Nanobody substitutions against copper resistance protein CopC

The target is CopC from Ponticaulis, possibly a single domain: MTFSLWIQDLDYNNVVDQPVESASPAISLLNEYDWPPHLQKFEASGGIQGEACPPVLGVTDQKTESWITLLPKTDGSYHISWNMISDGGANAATGDRQGVGHADAEFAIRCFMARDTDWLREHI

The starting nanobody, numbered sequentially like the target: QVQLQESGGGSVQAGGSLKLSCAASGRSIKRTIIGWFRQAPGQDREFVATIFSGLNINYADSVKGRFTISRDNAKNTGYLQMNSLKPEDTAVYYCAAIPLYLAPSRDEFAYWGQGTQVTVSS

The predicted pose of the binder on its target:
């Protein structure tokens, strides 16, 4: 196992937390999870200004502790943040982008899990 | 909201050690970045260290090799072990946290503790 796939939701609970070996399960979870009711609850509790954690899909690289998070928005876009660590922490790259489309969100997961920062730096 | 409370500050002689704790309440610190910052009188707040989850740790050059950041998610607590303390380490030390989904940079933390004083006498 080299990655952890998770969804964190209200009260900072992990409603999904499982090992994964490839991007396919993460993309399947992104597509199959029923985001709208959780997003509605998050907004009803005050959104980013409130006390609740938004529903967030994340992948953590268990070898390097690099991470990527995807926060779906009600308009169908994503807020994506990522941090890639290499060389025992000597090199770090980060990105943060609002308004990411769904196809790019899937591709961002693939790039992250391939440990390939080139596309992420350019597009996220 | 995450509420953070530092403890473990105090006065020590140069060369001494202190261990700071950052107890979080209200929410779990799992999937957050924990940071320590410090501010001496009349100076800007200075980055000291950050930890994501064990292997993703960064230190300011001025403390590297002397300070060790750690965390215990089960106790909802972060730690800063400070060894070989020098008078220039004298400052108020702040614990800070940011959830991953808000964290494009280690320098912008969302939640802050009240601070704990560390005084190192020569």
């Amino acid at each position: 196992m080299t990655f952890s796939l998770w969804i964190q939701d209200l009260d900072y609970n992990n409603v999904v937390d499982q090992p994964v070996e490839s991007a396919s399960p993460a993309i399947s979870l992104l597509n199959e999870y029923d985001w709208p009711p959780h997003l509605q609850k998050f907004e009803a509790s005050g959104g980013i200004q409130g006390e609740a954690c938004p529903p967030v899909l994340g992948v953590t690289d268990q070898k390097t502790e690099s991470w990527i998070t995807l926060l779906p928005k009600t308009d169908g876009s994503y807020h994506i943040s990522w941090n890639m660590i290499s060389d025992g922490g000597a090199n770090a790259a980060t990105g943060d982008r609002q308004g990411v489309g769904h196809a790019d969100a899937e591709f961002a997961i693939r790039c992250f899990m391939a440990r390939d920062t080139d596309w992420l730096r350019e597009h996220i | 909201q995450v509420q953070l409370q530092e403890s473990g500050g105090g006065s020590v002689q140069a060369g001494g050690s202190l261990k700071l704790s950052c107890a979080a309440s209200g929410r779990s610190i799992k999937r957050t970045i924990i940071g320590w910052f410090r501010q001496a009188p009349g100076q800007d707040r200075e980055f000291v260290a950050t930890i994501f989850s064990g292997l993703n740790i960064n230190y300011a050059d001025s403390v590297k090799g002397r300070f060790t950041i750690s965390r215990d998610n089960a106790k909802n607590t972060g730690y800063l072990q400070m060894n070989s303390l020098k008078p220039e380490d004298t400052a108020v030390y702040y614990c800070a946290a940011i959830p991953l989904y808000l964290a494009p940079s280690r320098d912008e933390f969302a939640y802050w503790g009240q601070g704990t004083q560390v005084t190192v006498s020569s």

All structures and binding effects here are predictions from modelled interfaces, not measurements.

1. Do isoleucine in place of the binder's Arg31 (CDR1) and alanine in place of its Pro99 (CDR3) affect binding?

Prediction: They seem to; binding weakens against the starting baseline. Arg31 forms a salt bridge with target Asp17, hydrogen-bonds to Thr60 and lies against Trp6 and Gln8, while Pro99 only grazes target Tyr12. The candidate has no reliable pose. Losing the charge is a plausible cause, though neither substitution is tested alone.

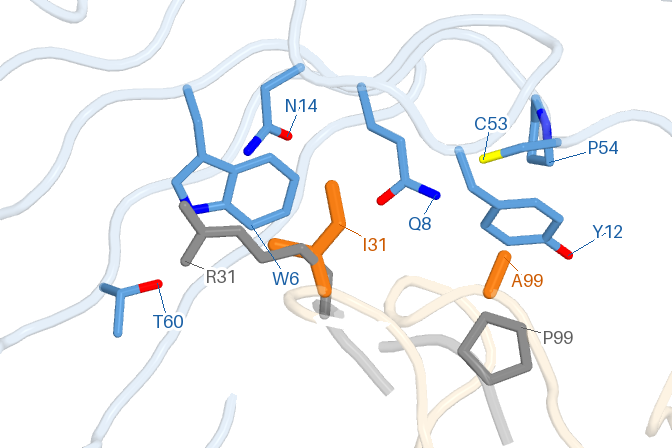
Isoleucine at 31 and alanine at 99 near target Trp6, Tyr12 and Thr60, with old side chains gray, new ones orange and target residues blue. Only one of the repeated predictions is pictured each time, with dashes for its possible hydrogen bonds; the description keeps to bonds found in a majority of the models.

2. Does methionine in place of Leu55, in CDR2, undermine what the baseline does well?

Prediction: Yes, it undermines binding. Leucine rests against target Glu65, whereas the methionine candidate cannot be placed with confidence. A compact, branched side chain may suit this spot better than a flexible one.

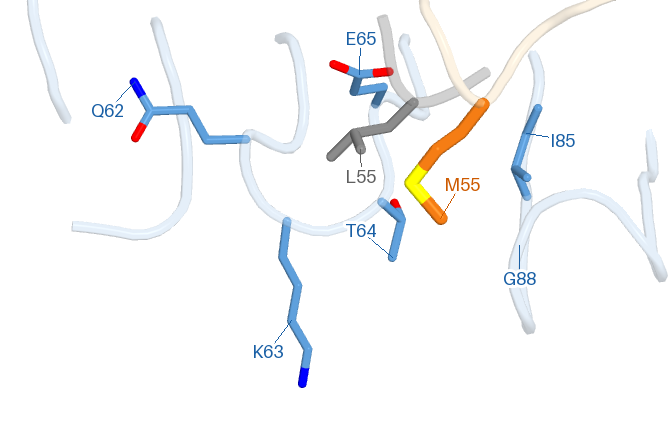
Methionine at 55 near target Thr64, Glu65 and Ile85.

3. Do tryptophan in place of Leu55 and valine in place of Ala103, in CDR3, damage binding?

Prediction: They do; binding suffers. The original residues touch target Glu65 and Trp67, respectively. Both replacements add bulk and might crowd the interface, but the pose is too uncertain to tell.

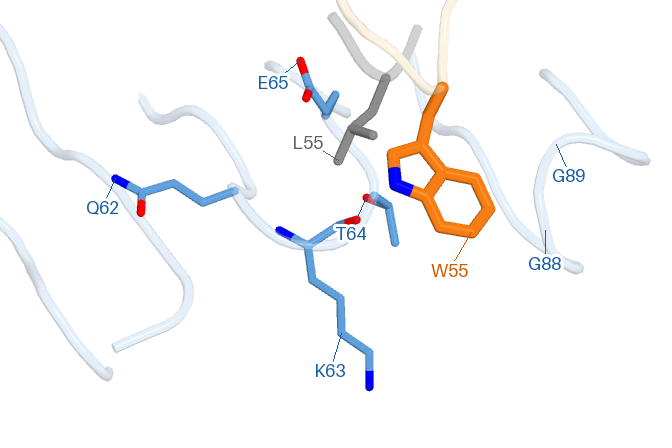
Tryptophan at 55 near target Lys63, Thr64 and Glu65.

4. Does proline in place of Ser53, in CDR2, affect how the nanobody binds?

Prediction: Apparently so; binding weakens. Serine touches and hydrogen-bonds to target Glu65, and with proline no dependable pose emerges. Proline cannot donate that bond, and its ring may also distort the loop.

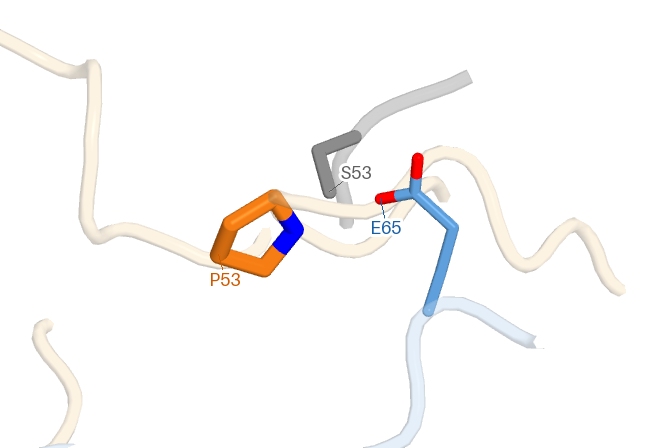
Proline at 53, overlaid on the earlier pose beside target Glu65.

5. Do asparagine in place of Ser53, glutamate in place of Leu100 and lysine in place of Tyr101 undermine the baseline?

Prediction: Yes, binding is poorer. Ser53 bonds to target Glu65. In CDR3, Leu100 covers target Trp6, Trp67 and Thr69, and Tyr101 covers Cys53, Pro54 and Val56. The new arrangement is unresolved. Charges probably suit these largely nonpolar patches badly, although the three effects cannot be separated.

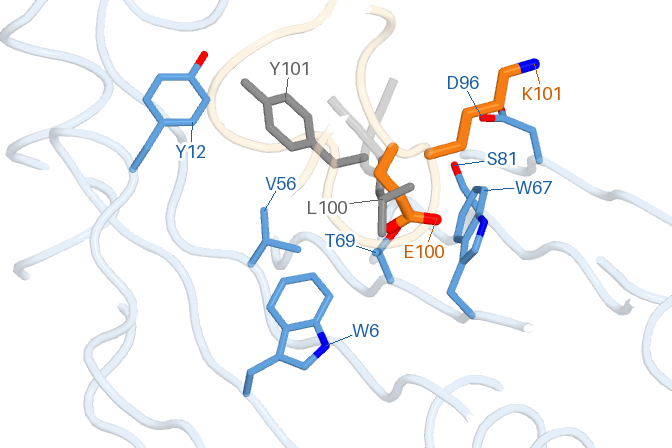
Glutamate at 100 and lysine at 101, overlaid on the earlier pose near target Trp6, Val56 and Trp67.

6. Is glycine in place of Pro104, in CDR3, damaging to binding?

Prediction: It isn't; binding improves greatly, and this candidate becomes the baseline. Proline leans on target Asp96, whereas glycine's backbone hydrogen-bonds to target Ser81 and Thr94. Binder Leu100 also gains a backbone bond to Ser81, and binder Ser105 now meets Asp96. Removing the ring frees a backbone NH and probably lets the loop settle against the target's strands.

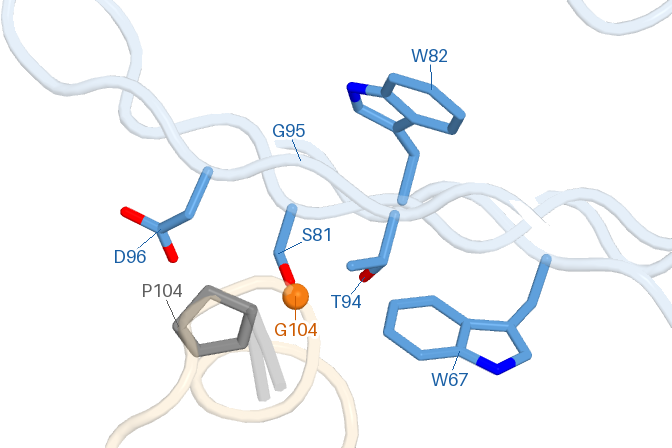
Glycine at 104 near target Ser81, Thr94 and Asp96.

7. Does methionine in place of Leu100 affect binding?

Prediction: It seems to; binding weakens sharply. Methionine reaches the same target residues, Trp6, Trp67 and Thr69, but lacks leucine's backbone bond to Ser81. Binder Tyr101 and Leu102 gain contacts, while Arg31, Phe52 and Asn56 each lose one. This suggests the whole interface shifts, even with similar side-chain chemistry.

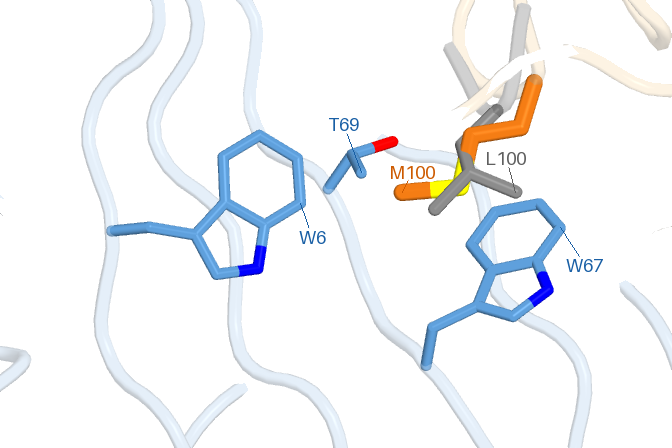
Methionine at 100 with target Trp6, Trp67 and Thr69.

8. Does lysine in place of Gly104 undermine the baseline's strengths?

Prediction: Yes, binding falls back. Lysine lies across target Trp67, Asn83, Thr94 and Asp96, but glycine's two backbone bonds disappear, as do CDR2 bonds to target Glu65 and Asn83. A side chain here seems to keep the backbone from approaching closely.

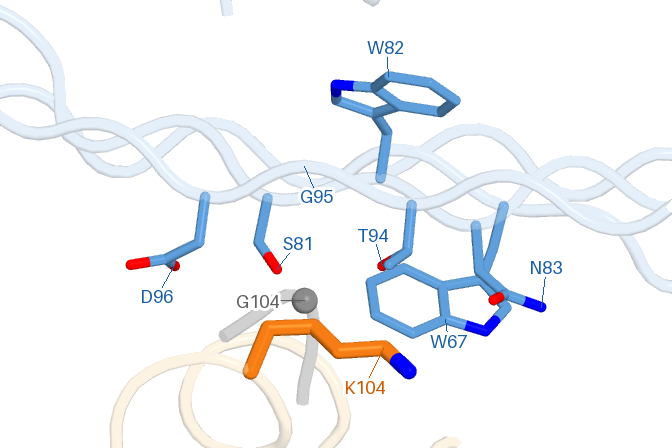
Lysine at 104 among target Trp67, Asn83, Thr94 and Asp96.

9. Do arginine in place of Ser53, glutamine in place of Leu55 and proline in place of Leu100 harm binding?

Prediction: They do; binding suffers heavily. In the baseline, Ser53 and Leu55 both bond to target Glu65, and Leu100 covers the target's two tryptophans and bonds to Ser81. The candidate finds no convincing pose. Proline may bend CDR3 unfavorably, but any of the three could be responsible.

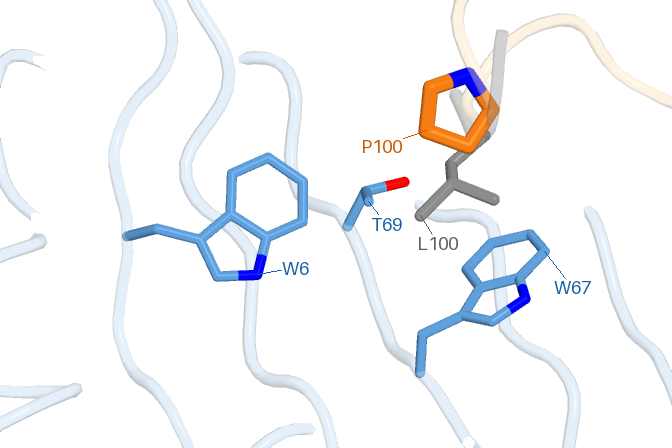
Proline at 100 near target Trp6, Trp67 and Thr69.

10. Do tyrosine in place of Leu102 and phenylalanine in place of Ala103, both in CDR3, affect binding?

Prediction: They appear to; binding is much weaker. Leucine only brushes target Ser81 and Asp96, while tyrosine reaches Ile48 and His79. Phenylalanine keeps alanine's contact with target Trp67 and adds Thr94. However, binder Gly104 loses both backbone bonds and Ser105 leaves target Asp96, so the rings together may prop the loop away.

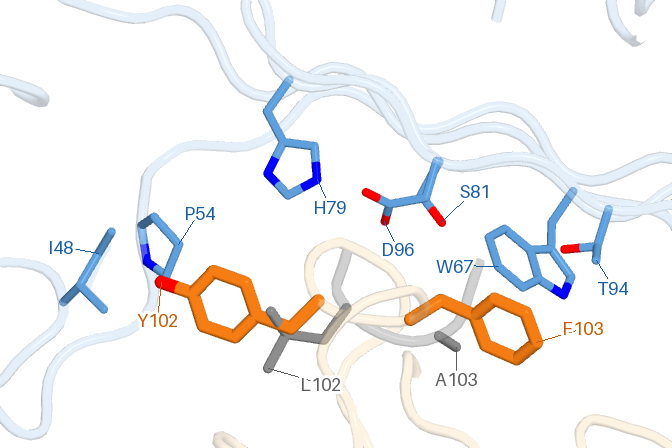
Tyrosine at 102 and phenylalanine at 103 near target Ile48, Trp67, His79 and Thr94.

11. Do glycine in place of Ser53, alanine in place of Gly54 and tyrosine in place of Leu100 undermine the baseline?

Prediction: No, they build on it, and all three carry forward. Gly53 gives up serine's bond to target Glu65, while Ala54 keeps its position's backbone bond to that residue. Tyr100 retains only target Trp67 among leucine's partners. Binder Asn56 trades its bonds to target Asn83 and the Glu65 backbone for bonds to the Thr64 backbone and Glu65 side chain, and binder Phe52 moves from target Thr60 to Ile85. A better-seated CDR2 could explain the gain, but no single substitution can be credited.

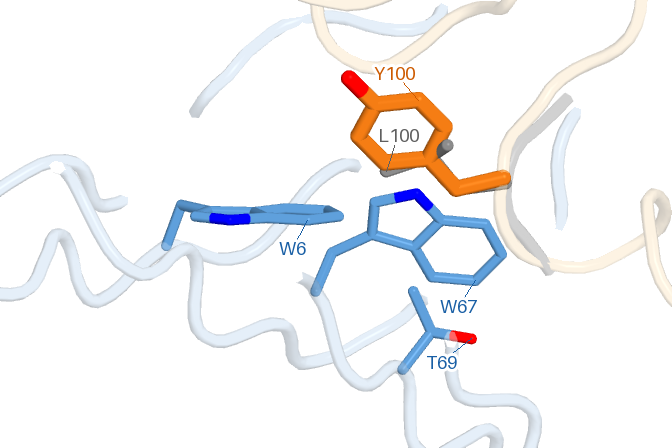
Tyrosine at 100 near target Trp6, Trp67 and Thr69.

12. Does phenylalanine in place of Ser105, in CDR3, damage binding?

Prediction: It does, severely. In the current baseline, serine hydrogen-bonds to target His79 and Asp96. Phenylalanine touches both without bonding, and binder Phe52 loses contact with target Glu65. This polar pair seems to prefer a small hydroxyl to a nonpolar ring.

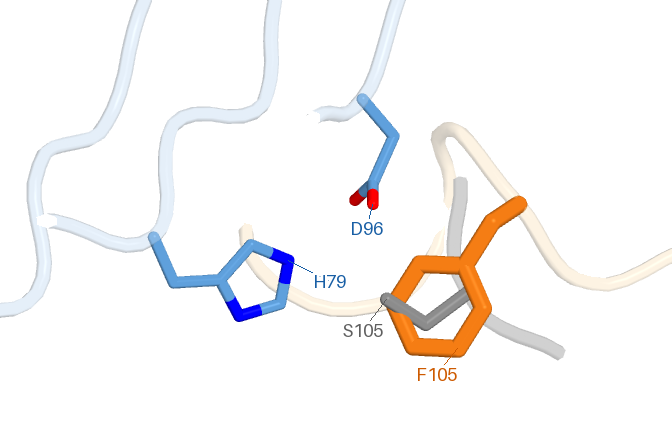
Phenylalanine at 105 beside target His79 and Asp96.

13. Does asparagine in place of Tyr100 affect how the nanobody binds?

Prediction: It seems to; binding drops steeply. Tyrosine sits against target Trp67, and the asparagine candidate has no trustworthy pose. A short polar side chain probably covers tryptophan poorly, though methionine's result suggests that nonpolar character alone is not enough.

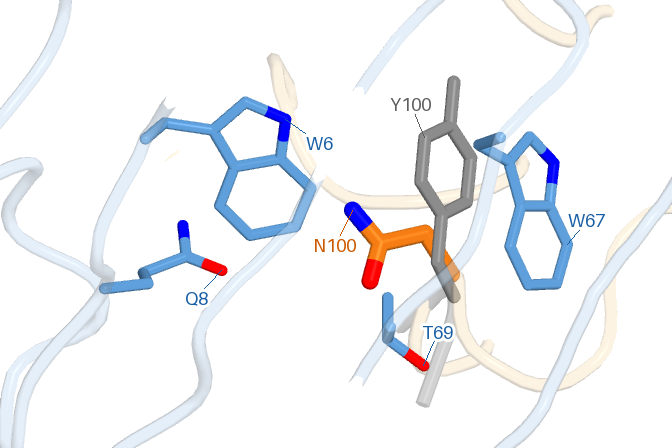
Asparagine at 100, overlaid on the earlier pose near target Trp6 and Trp67.

14. Do alanine in place of Ser28 (CDR1), threonine in place of Leu55 and phenylalanine in place of Tyr101 undermine the baseline?

Prediction: Yes, binding declines. Position 28 still only skims the target around Tyr12. Threonine keeps the backbone bond to target Glu65 and replaces leucine's packing with another hydrogen bond. Phenylalanine covers target Pro54 and Val56 as tyrosine does. Binder Arg27 and Ser105 even gain contacts, so these changes do not readily explain the decline.

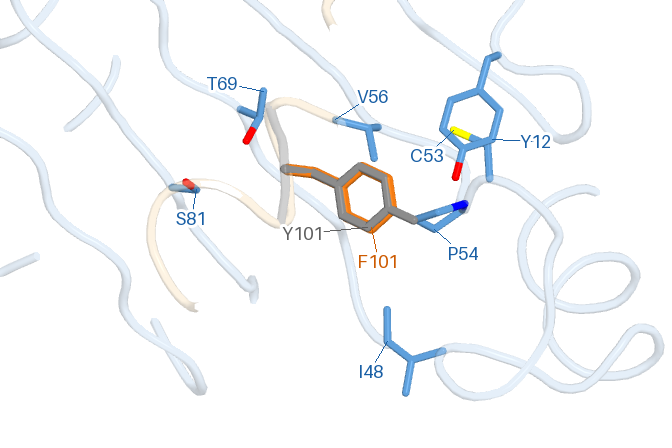
Phenylalanine at 101 near target Pro54 and Val56.

15. Are glutamine in place of Arg27 and arginine in place of Ser28, both in CDR1, damaging to binding?

Prediction: They aren't; binding improves, and both are kept. Gln27 holds arginine's contact with target Tyr12 but lets go of Asp11. Arg28 lies against Tyr12, which serine scarcely reaches, and its length may suit the ring. Binder Tyr100 also picks up target Trp6, and the Tyr100 and Gly104 backbones gain bonds to target Ser81. The gain belongs to the pair and may come partly through CDR3.

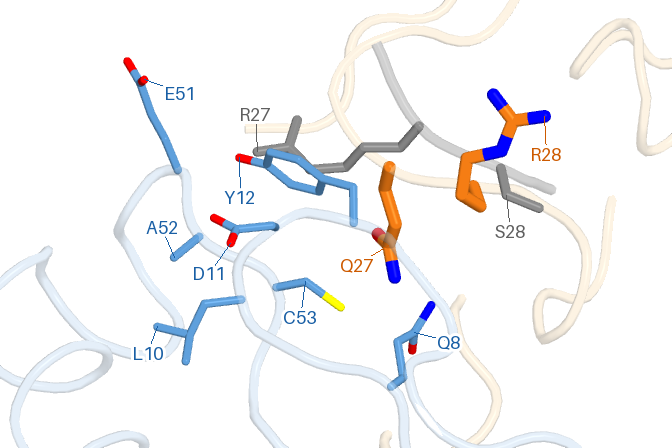
Glutamine at 27 and arginine at 28 near target Asp11, Tyr12 and Glu51.

Candidate 15 is the best overall, with a confidently modelled interface and far better predicted binding than the start: QVQLQESGGGSVQAGGSLKLSCAASGQRIKRTIIGWFRQAPGQDREFVATIFGALNINYADSVKGRFTISRDNAKNTGYLQMNSLKPEDTAVYYCAAIPYYLAGSRDEFAYWGQGTQVTVSS

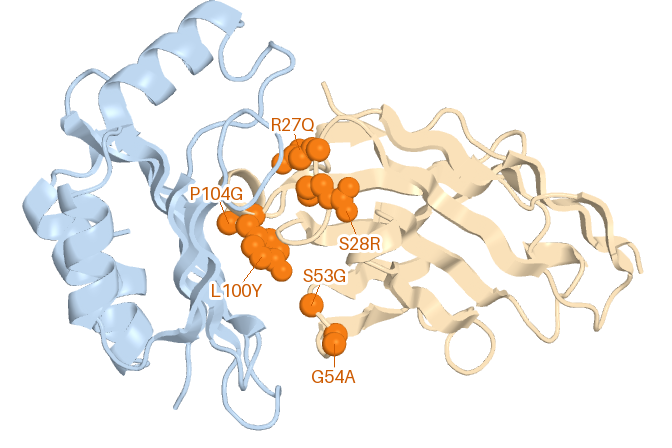
The final complex, with the target pale blue, the binder pale orange and side chains that differ from the start as orange spheres.

The predictions favor a CDR3 that lies close to the target's strands. Glycine at 104, the only substitution to help on its own, bonds through its backbone to target Ser81 and Thr94. Tyrosine at 100 covers target Trp6 and Trp67, tyrosine at 101 covers Pro54 and Val56, and a small alanine at 103 meets Trp67. Serine is preferred to phenylalanine at 105, although its bonds do not appear in the final model.

In CDR2, the favored design surrounds target Glu65 with the Phe52 ring, leucine at 55 and hydrogen bonds from positions 54 to 56. In CDR1, Lys30 and Arg31 supply positive charges for target Asp17, while the long side chains of Gln27 and Arg28 rest on Tyr12.

The predictions disfavor proline at 53, methionine at 55 or 100, asparagine at 100, and proline or lysine at 104. From combined substitutions, they also caution against charges at 100 and 101, paired rings at 102 and 103, and removing Arg31. Extra contacts in CDR3 bring no predicted benefit in the candidates that gain them only by giving up the loop's backbone bonds.